Researcher: The target is a response regulator receiver domain-containing protein from Alphaproteobacteria, possibly just one domain of it, and the binder is a 93-residue minibinder.

Target sequence: MPDLLSALRGRRILVVEDEYMMADDLQYDLEKAGAKVVGPVPSVADALRLLATEDAIDGAILDVNLRGEKAYPVADVLRDRGIPFVLATGYEQWALPGAYKDVPRCEKPVDLRHLARTLFG

Starting design: SGPAKAFIEFFVNELISLLDKDEIKLAIREGAAEEPFNLILDLLRRMGRHRLNRLFPELSEEEKEKILDEVMAEGREKLKELFKKLREEVKAE

Modelled complex:
């Protein structure tokens, strides 16, 4: 059996999610799997500040909608730096612009085995 | 249990309040609102189940699903009301 969750152990994962209860669930799940959570942060501005100051981010998961603001500027920075990432989606998948349709996605609530495979597999 | 149901009702209501209304209006303008409606319902139930499993692990699967059935019946009605209001707003544009 592949142990996909072990791929998360020790990894530093940026979490960008504006809804506090969802962010708390994801952080709990990631930390239980042995990952280190960078953030969570609720906004594009906060995420960009973390990216400017954190020197070791192994992967990221971004909610597409951050209080009406789209996460695409954060996705662009991650892409430019070669940091693997996924877009966390609930119901917005039909509205993604063409420039981001090929970005990997995880449906909420996030399945950590799927996340590990997508980021590090 | 009463406390578990009340907590999940609060959680689901908060999720509904945070839905991206502009995204839903876009779907309405394009004649595609049924798909987001159903996707949102599915999301709300999945997130509610996840929170129940985390906070109330002592409840049986049957108890958890009963709570979710009750919460989602109300959640569905609230979501119908939201979509109705958004359809009216789109027509007024």
């Amino acid at each position: 059996m592949p142990d996909l969750l072990s791929a998360l152990r020790g990894r530093r994962i940026l979490v960008v999610e504006d809804e506090y209860m969802m962010a708390d669930d994801l952080q709990y799940d990631l930390e239980k799997a042995g990952a280190k959570v960078v953030g969570p942060v609720p906004s594009v501005a906060d995420a960009l500040r973390l990216l400017a100051t954190e020197d070791a981010i192994d992967g990221a998961i971004l909610d597409v909608n951050l209080r009406g603001e789209k996460a695409y500027p954060v996705a662009d920075v991650l892409r430019d730096r070669g940091i693997p990432f996924v877009l966390a989606t609930g119901y917005e998948q039909w509205a993604l612009p063409g420039a981001y349709k090929d970005v990997p996605r995880c449906e909420k609530p996030v399945d950590l085995r799927h996340l590990a495979r997508t980021l590090f597999g | 249990s009463g406390p578990a149901k009340a907590f999940i009702e609060f959680f689901v209501n908060e999720l509904i309040s945070l839905l991206d209304k502009d995204e839903i209006k876009l779907a309405i303008r394009e004649g595609a609102a049924e798909e987001p409606f159903n996707l949102i319902l599915d999301l709300l139930r999945r997130m509610g189940r996840h929170r129940l499993n985390r906070l109330f692990p002592e409840l049986s699967e049957e108890e958890k699903e009963k709570i979710l059935d009750e919460v989602m019946a109300e959640g569905r009605e609230k979501l119908k009301e939201l979509f109705k209001k958004l359809r009216e707003e789109v027509k007024a544009e």

Where does the binder sit?

Modeller: It covers an acidic stretch of the target from E19 to D29, which includes the nonpolar M21 and M22, along with a patch around Y91 and W94 and a loop bearing K108 and P109. Every structure and binding outcome here comes from computation, with no measurement behind it.

Researcher: The starting design is our baseline. What happens with E30N/R54L?

Modeller: The pair is predicted to diminish binding sharply. In the baseline, E30 in binder helix 2 only grazes target W94, while R54 in helix 3 forms salt bridges with target D24 and D25 and rests against Y28. Losing those bridges is a plausible cause, but the edits come together and this design cannot be placed reliably on the target.

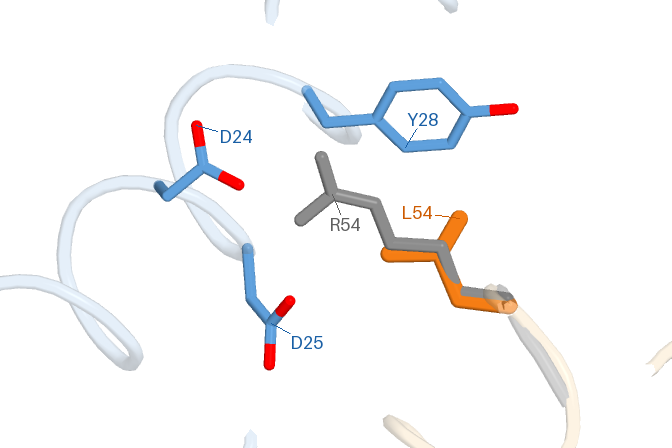
R54L is overlaid on the baseline's pose, with the old side chain gray, the new one orange and target D24, D25 and Y28 blue. Throughout, dashed lines are the polar contacts of just the one model drawn; a bond that most other predictions lack is treated as absent in the text.

Researcher: What about R51K, in helix 3?

Modeller: Predicted binding is about the same, so the baseline stays. Lysine keeps the salt bridge to target D25 but gives up arginine's packing on target M21 and its hydrogen bond to that residue's backbone. The positive charge may be the part that matters.

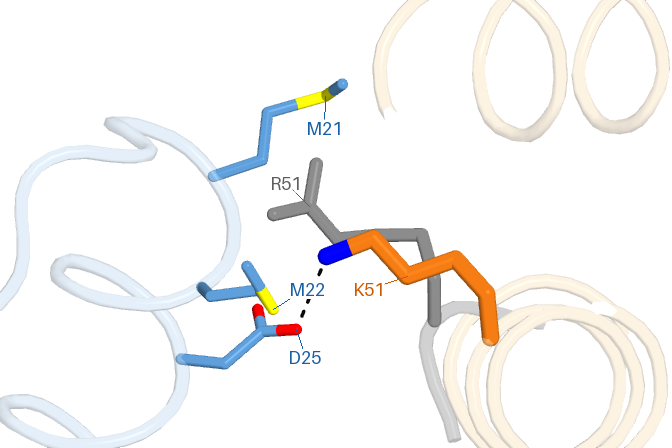
R51K is shown with target M21, M22 and D25.

Researcher: And E14R, in helix 1?

Modeller: This edit is predicted to boost binding, and it enters the baseline. The glutamate has no consistent partner, whereas arginine forms a salt bridge with target E19 and lies against M21. The benefit could come from these contacts or from removing a negative charge beside an acidic surface.

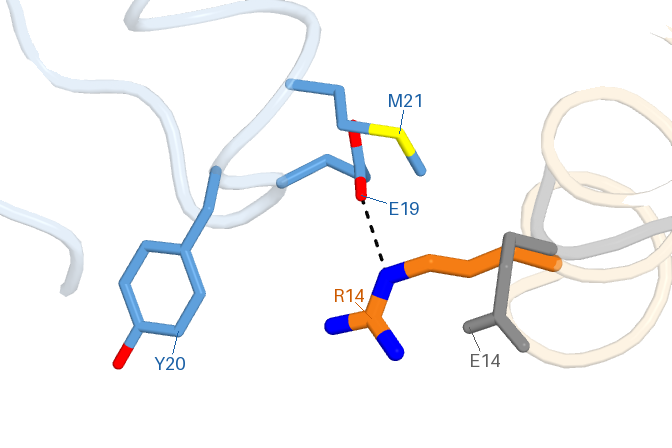
E14R is shown with target E19, Y20 and M21.

Researcher: How does L43F, in helix 3, fare?

Modeller: It is predicted to boost binding greatly and is carried forward. In the baseline, leucine rests on target G90, while phenylalanine reaches Y91 and K108 as well. Glycine has no side chain, so it probably leaves room that a broad ring fills better. Binder R46 also gains a hydrogen bond to the backbone of target G90.

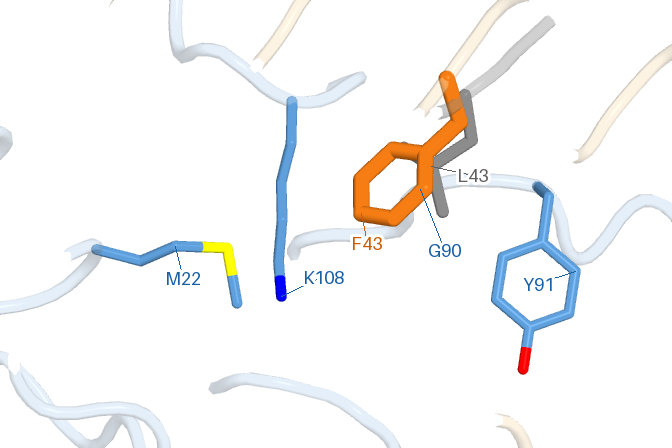
L43F is shown with target M22, G90, Y91 and K108.

Researcher: What does F7H/E23I do?

Modeller: Together they are predicted to boost binding, and both join the baseline. In binder helix 2, E23 sits near the like-charged target E92, while isoleucine packs against E92 and A95 without that repulsion. Binder L26 and A27 also settle onto target W94. In helix 1, position 7 goes from no lasting contact to brushing target M21. Charge relief seems the likelier cause, though neither edit is isolated.

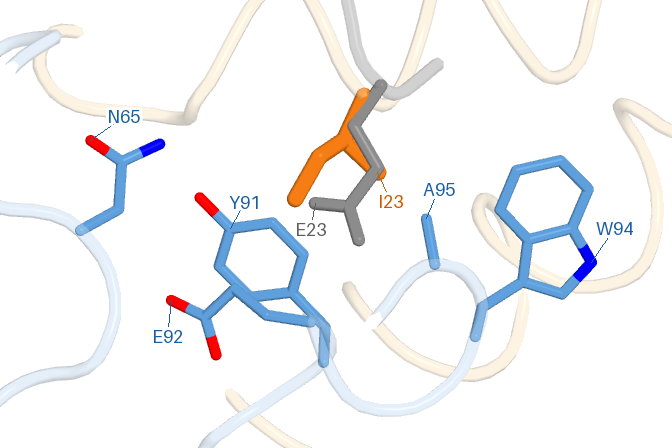
E23I is shown with target N65, Y91, E92, W94 and A95.

Researcher: What about R51T?

Modeller: Threonine here is predicted to diminish binding. Short and neutral, it holds no contact with the target, so the links to target M21 and D25 disappear. Since lysine is tolerated, the lost salt bridge is the likely cost.

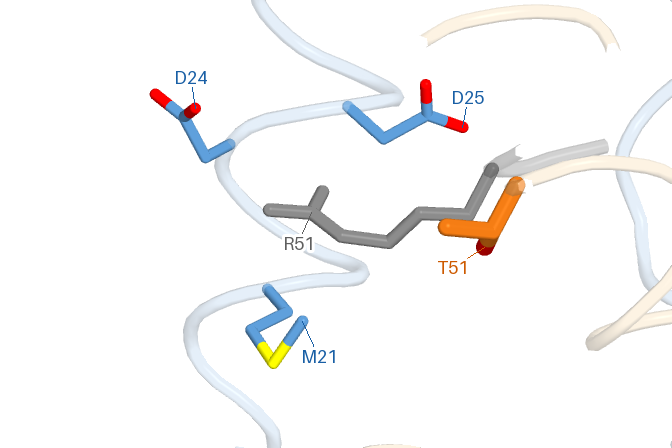
R51T is shown with target M21, D24 and D25.

Researcher: And P36L, early in helix 3?

Modeller: That is predicted to diminish binding severely. The baseline's proline lies against target W94, and the leucine design has no dependable pose to inspect. Proline's compact ring may suit the flat tryptophan, or its rigid backbone may shape this end of the helix.

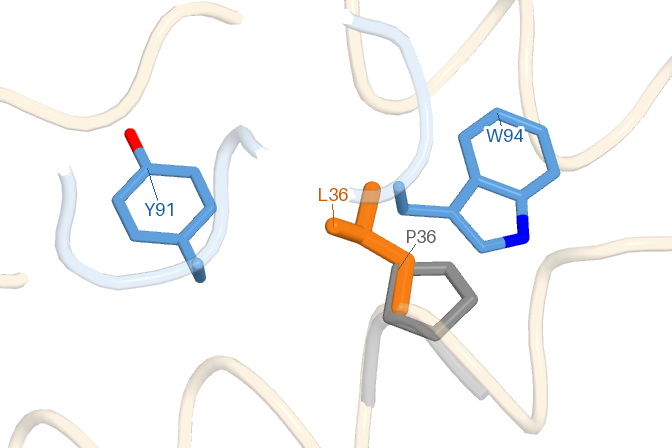
P36L is overlaid on the baseline's pose, with target Y91 and W94.

Researcher: How about A32T/R51V, both in helix 3?

Modeller: The combination is predicted to diminish binding. Binder position 32 loses a faint touch on target W94. Valine at 51 only skims target M21 and M22 and cannot form the salt bridge to D25. That echoes R51T, although A32T may contribute.

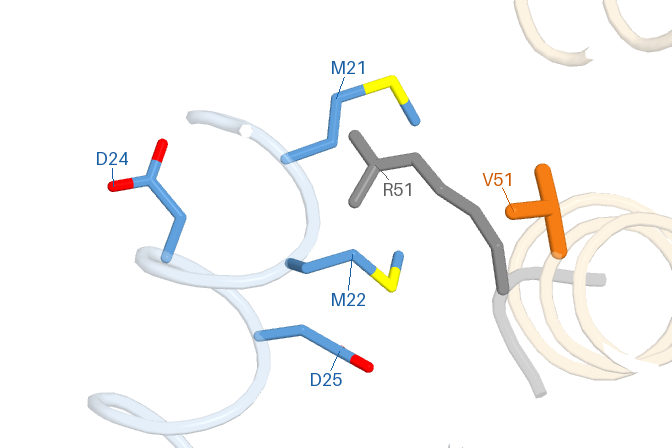
R51V is shown with target M21, M22, D24 and D25.

Researcher: What comes of E35K, in the same helix?

Modeller: Binding is predicted to stay level, and the baseline keeps E35. The glutamate leans on target W94, while lysine finds no regular partner. That contact appears dispensable, or is offset as binder L39 meets W94.

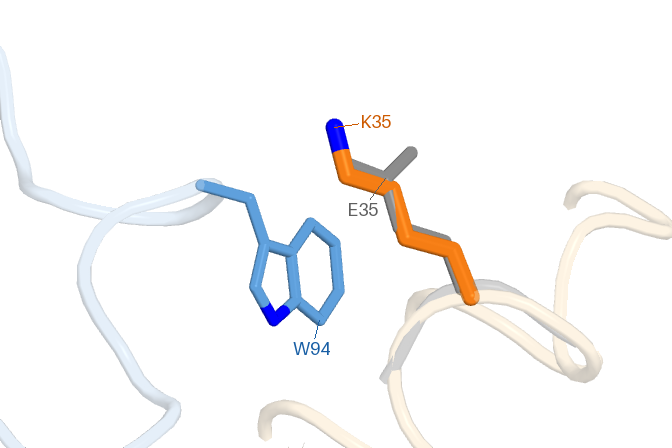
E35K is shown with target W94.

Researcher: And R14T?

Modeller: It makes little difference to predicted binding, so R14 stays. Threonine touches target E19 and M21 without arginine's salt bridge to E19. This suggests that the gain from E14R owes more to removing glutamate, or to simple packing, than to the bridge.

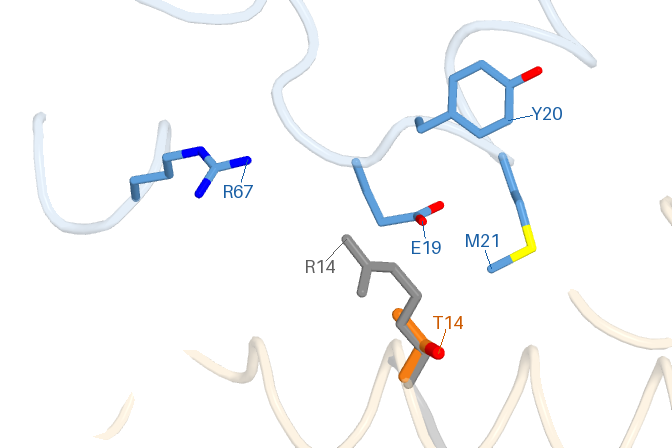
R14T is shown with target E19, Y20, M21 and R67.

Researcher: What about I23K?

Modeller: Modelled binding holds steady, and the baseline retains I23. Isoleucine contacts target E92 and A95, while lysine lies against W94 and A95. With both nonpolar and positive side chains accepted, the point may be to avoid a negative charge near target E92.

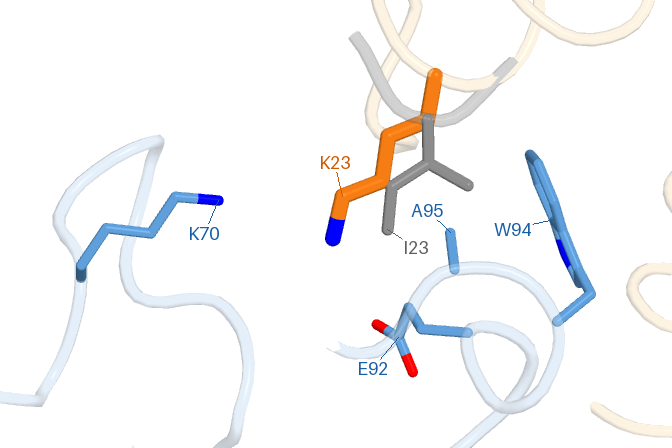
I23K is shown with target K70, E92, W94 and A95.

Researcher: How does R54Y fare?

Modeller: Tyrosine is predicted to diminish binding steeply. It packs against target D25 and Y28 as arginine does, but both salt bridges, to D24 and D25, are gone. Binder H50 also loses its hydrogen bond to target D29. Bulk seems a poor substitute for charge on this acidic patch.

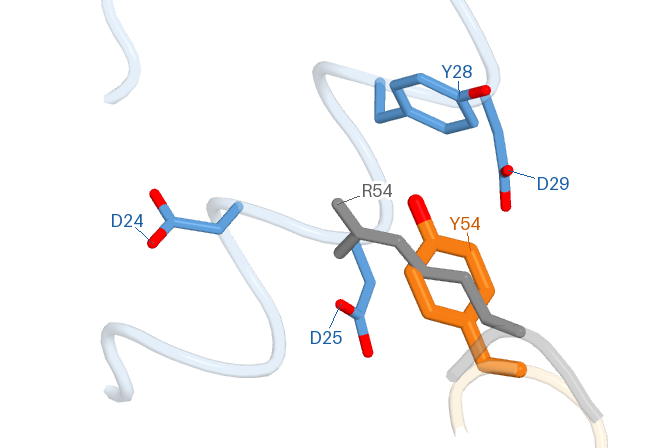
R54Y is shown with target D24, D25, Y28 and D29.

Researcher: And F11L, in helix 1?

Modeller: This one is predicted to diminish binding. Phenylalanine spans target M21 and M22, whereas leucine reaches only M21, and binder R14 loses its contact with M21. Methionines pack well against aromatic rings, so the smaller leucine probably covers the pair less well.

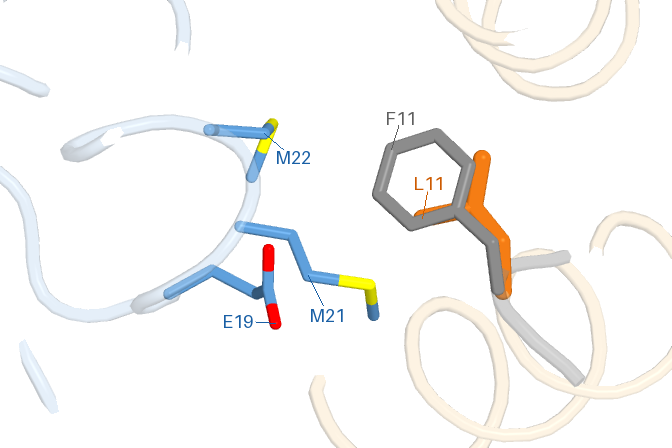
F11L is shown with target E19, M21 and M22.

Researcher: What happens with I23T/R54L?

Modeller: These edits are predicted to diminish binding greatly. Binder position 23 trades target E92 and A95 for W94. Leucine at 54 still touches target D25 and Y28 but forms no salt bridges. I23T cannot be ruled out, yet every design lacking R54 falls far behind, which points to the missing arginine.

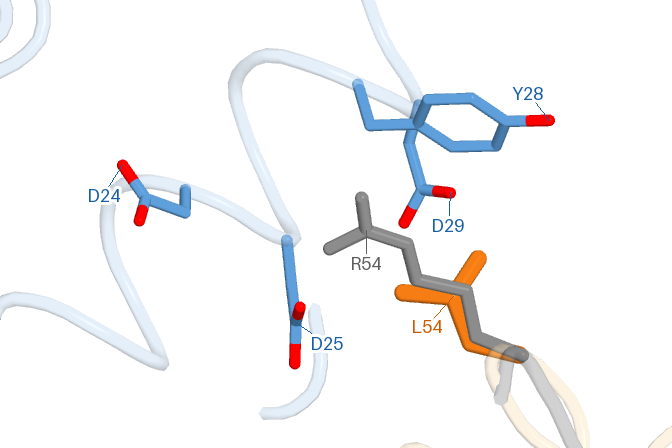
R54L is shown with target D24, D25, Y28 and D29.

Researcher: And L19V/E35L?

Modeller: Predicted binding is essentially unchanged, and neither edit is kept. Valine, in the loop after binder helix 1, sits against target Y91 as leucine does. Leucine at 35 likewise preserves glutamate's contact with target W94. Both positions seem to allow some variety.

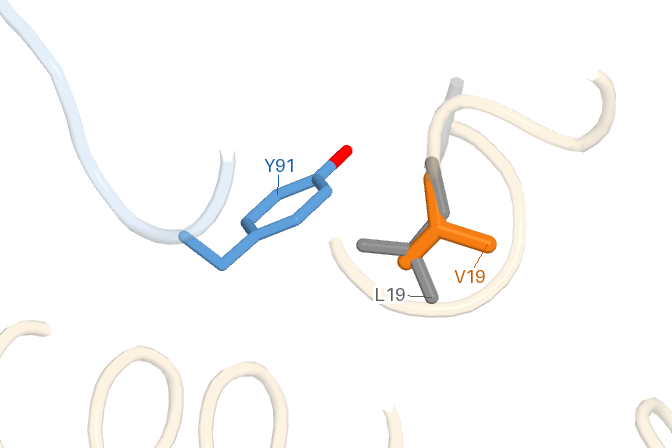
L19V is shown with target Y91.

Researcher: What about L19F/R51Q?

Modeller: That pairing is predicted to diminish binding. Phenylalanine keeps the contact with target Y91, though binder D20 stops packing there. Glutamine replaces the salt bridge to target D25 with a hydrogen bond and loses touch with M21. A neutral residue at 51 again looks costly, but L19F may share the blame.

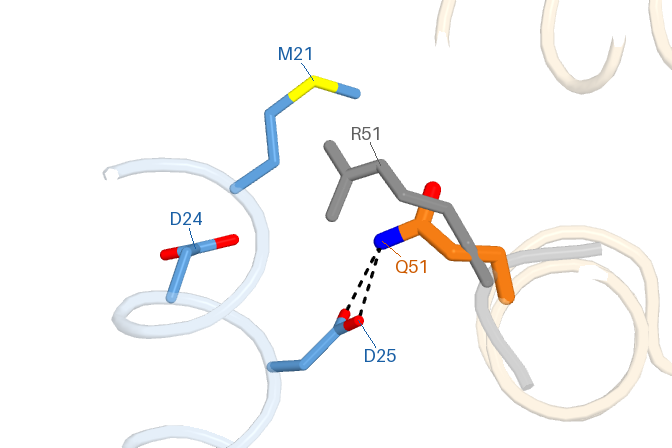
R51Q is shown with target M21, D24 and D25.

Researcher: And M47Y, in helix 3?

Modeller: The edit is predicted to diminish binding. Both side chains contact target M22, K108 and P109, so their partners don't explain the drop. Binder R46 loses its hydrogen bond to the backbone of target G90, perhaps because the stiff ring fits less easily than flexible methionine.

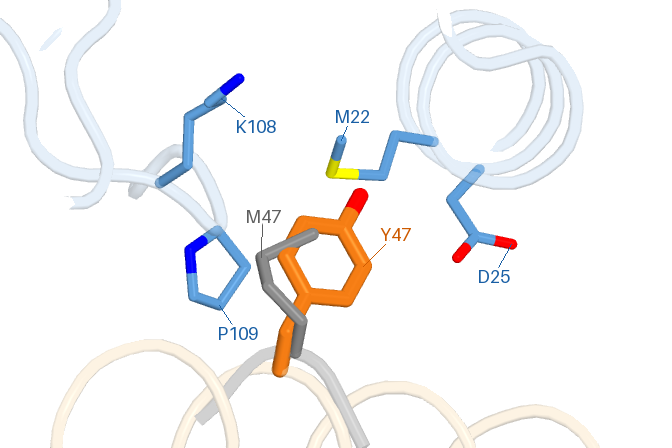
M47Y is shown with target M22, D25, K108 and P109.

Researcher: Which design ranks highest overall?

Modeller: The one carrying F7H/E14R/E23I/L43F, a set predicted to boost binding greatly over the start, with a confidently modelled interface.

Final design: SGPAKAHIEFFVNRLISLLDKDIIKLAIREGAAEEPFNLILDFLRRMGRHRLNRLFPELSEEEKEKILDEVMAEGREKLKELFKKLREEVKAE

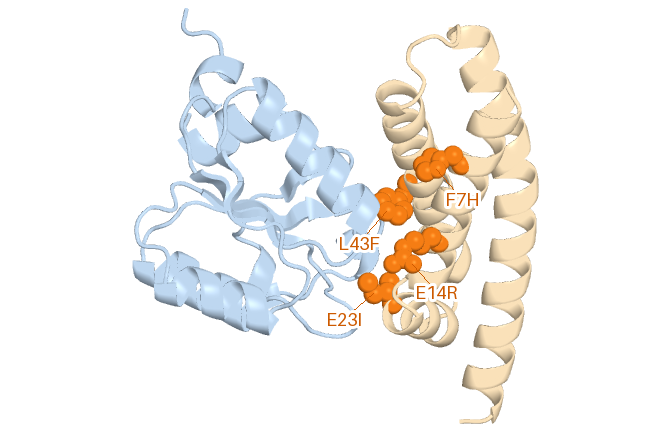
The whole final complex is shown with the target pale blue, the binder pale orange and side chains that differ from the start as orange spheres.

Researcher: So what does this target want from a binder?

Modeller: The predictions favor long, positive side chains facing target D24 and D25: arginine at binder position 54, and arginine or lysine at 51. They also favor well-fitted nonpolar packing, with binder F43 over target G90, Y91 and K108, binder F11 across target M21 and M22, binder M47 against target M22, K108 and P109, and binder P36 on target W94.

Binder positions 14, 19, 23 and 35 appear more forgiving, although glutamate seems best avoided at 14 and 23, near target E19 and E92. The predictions go against neutral residues at binder positions 51 and 54, leucine at 11 or 36, and tyrosine at 47.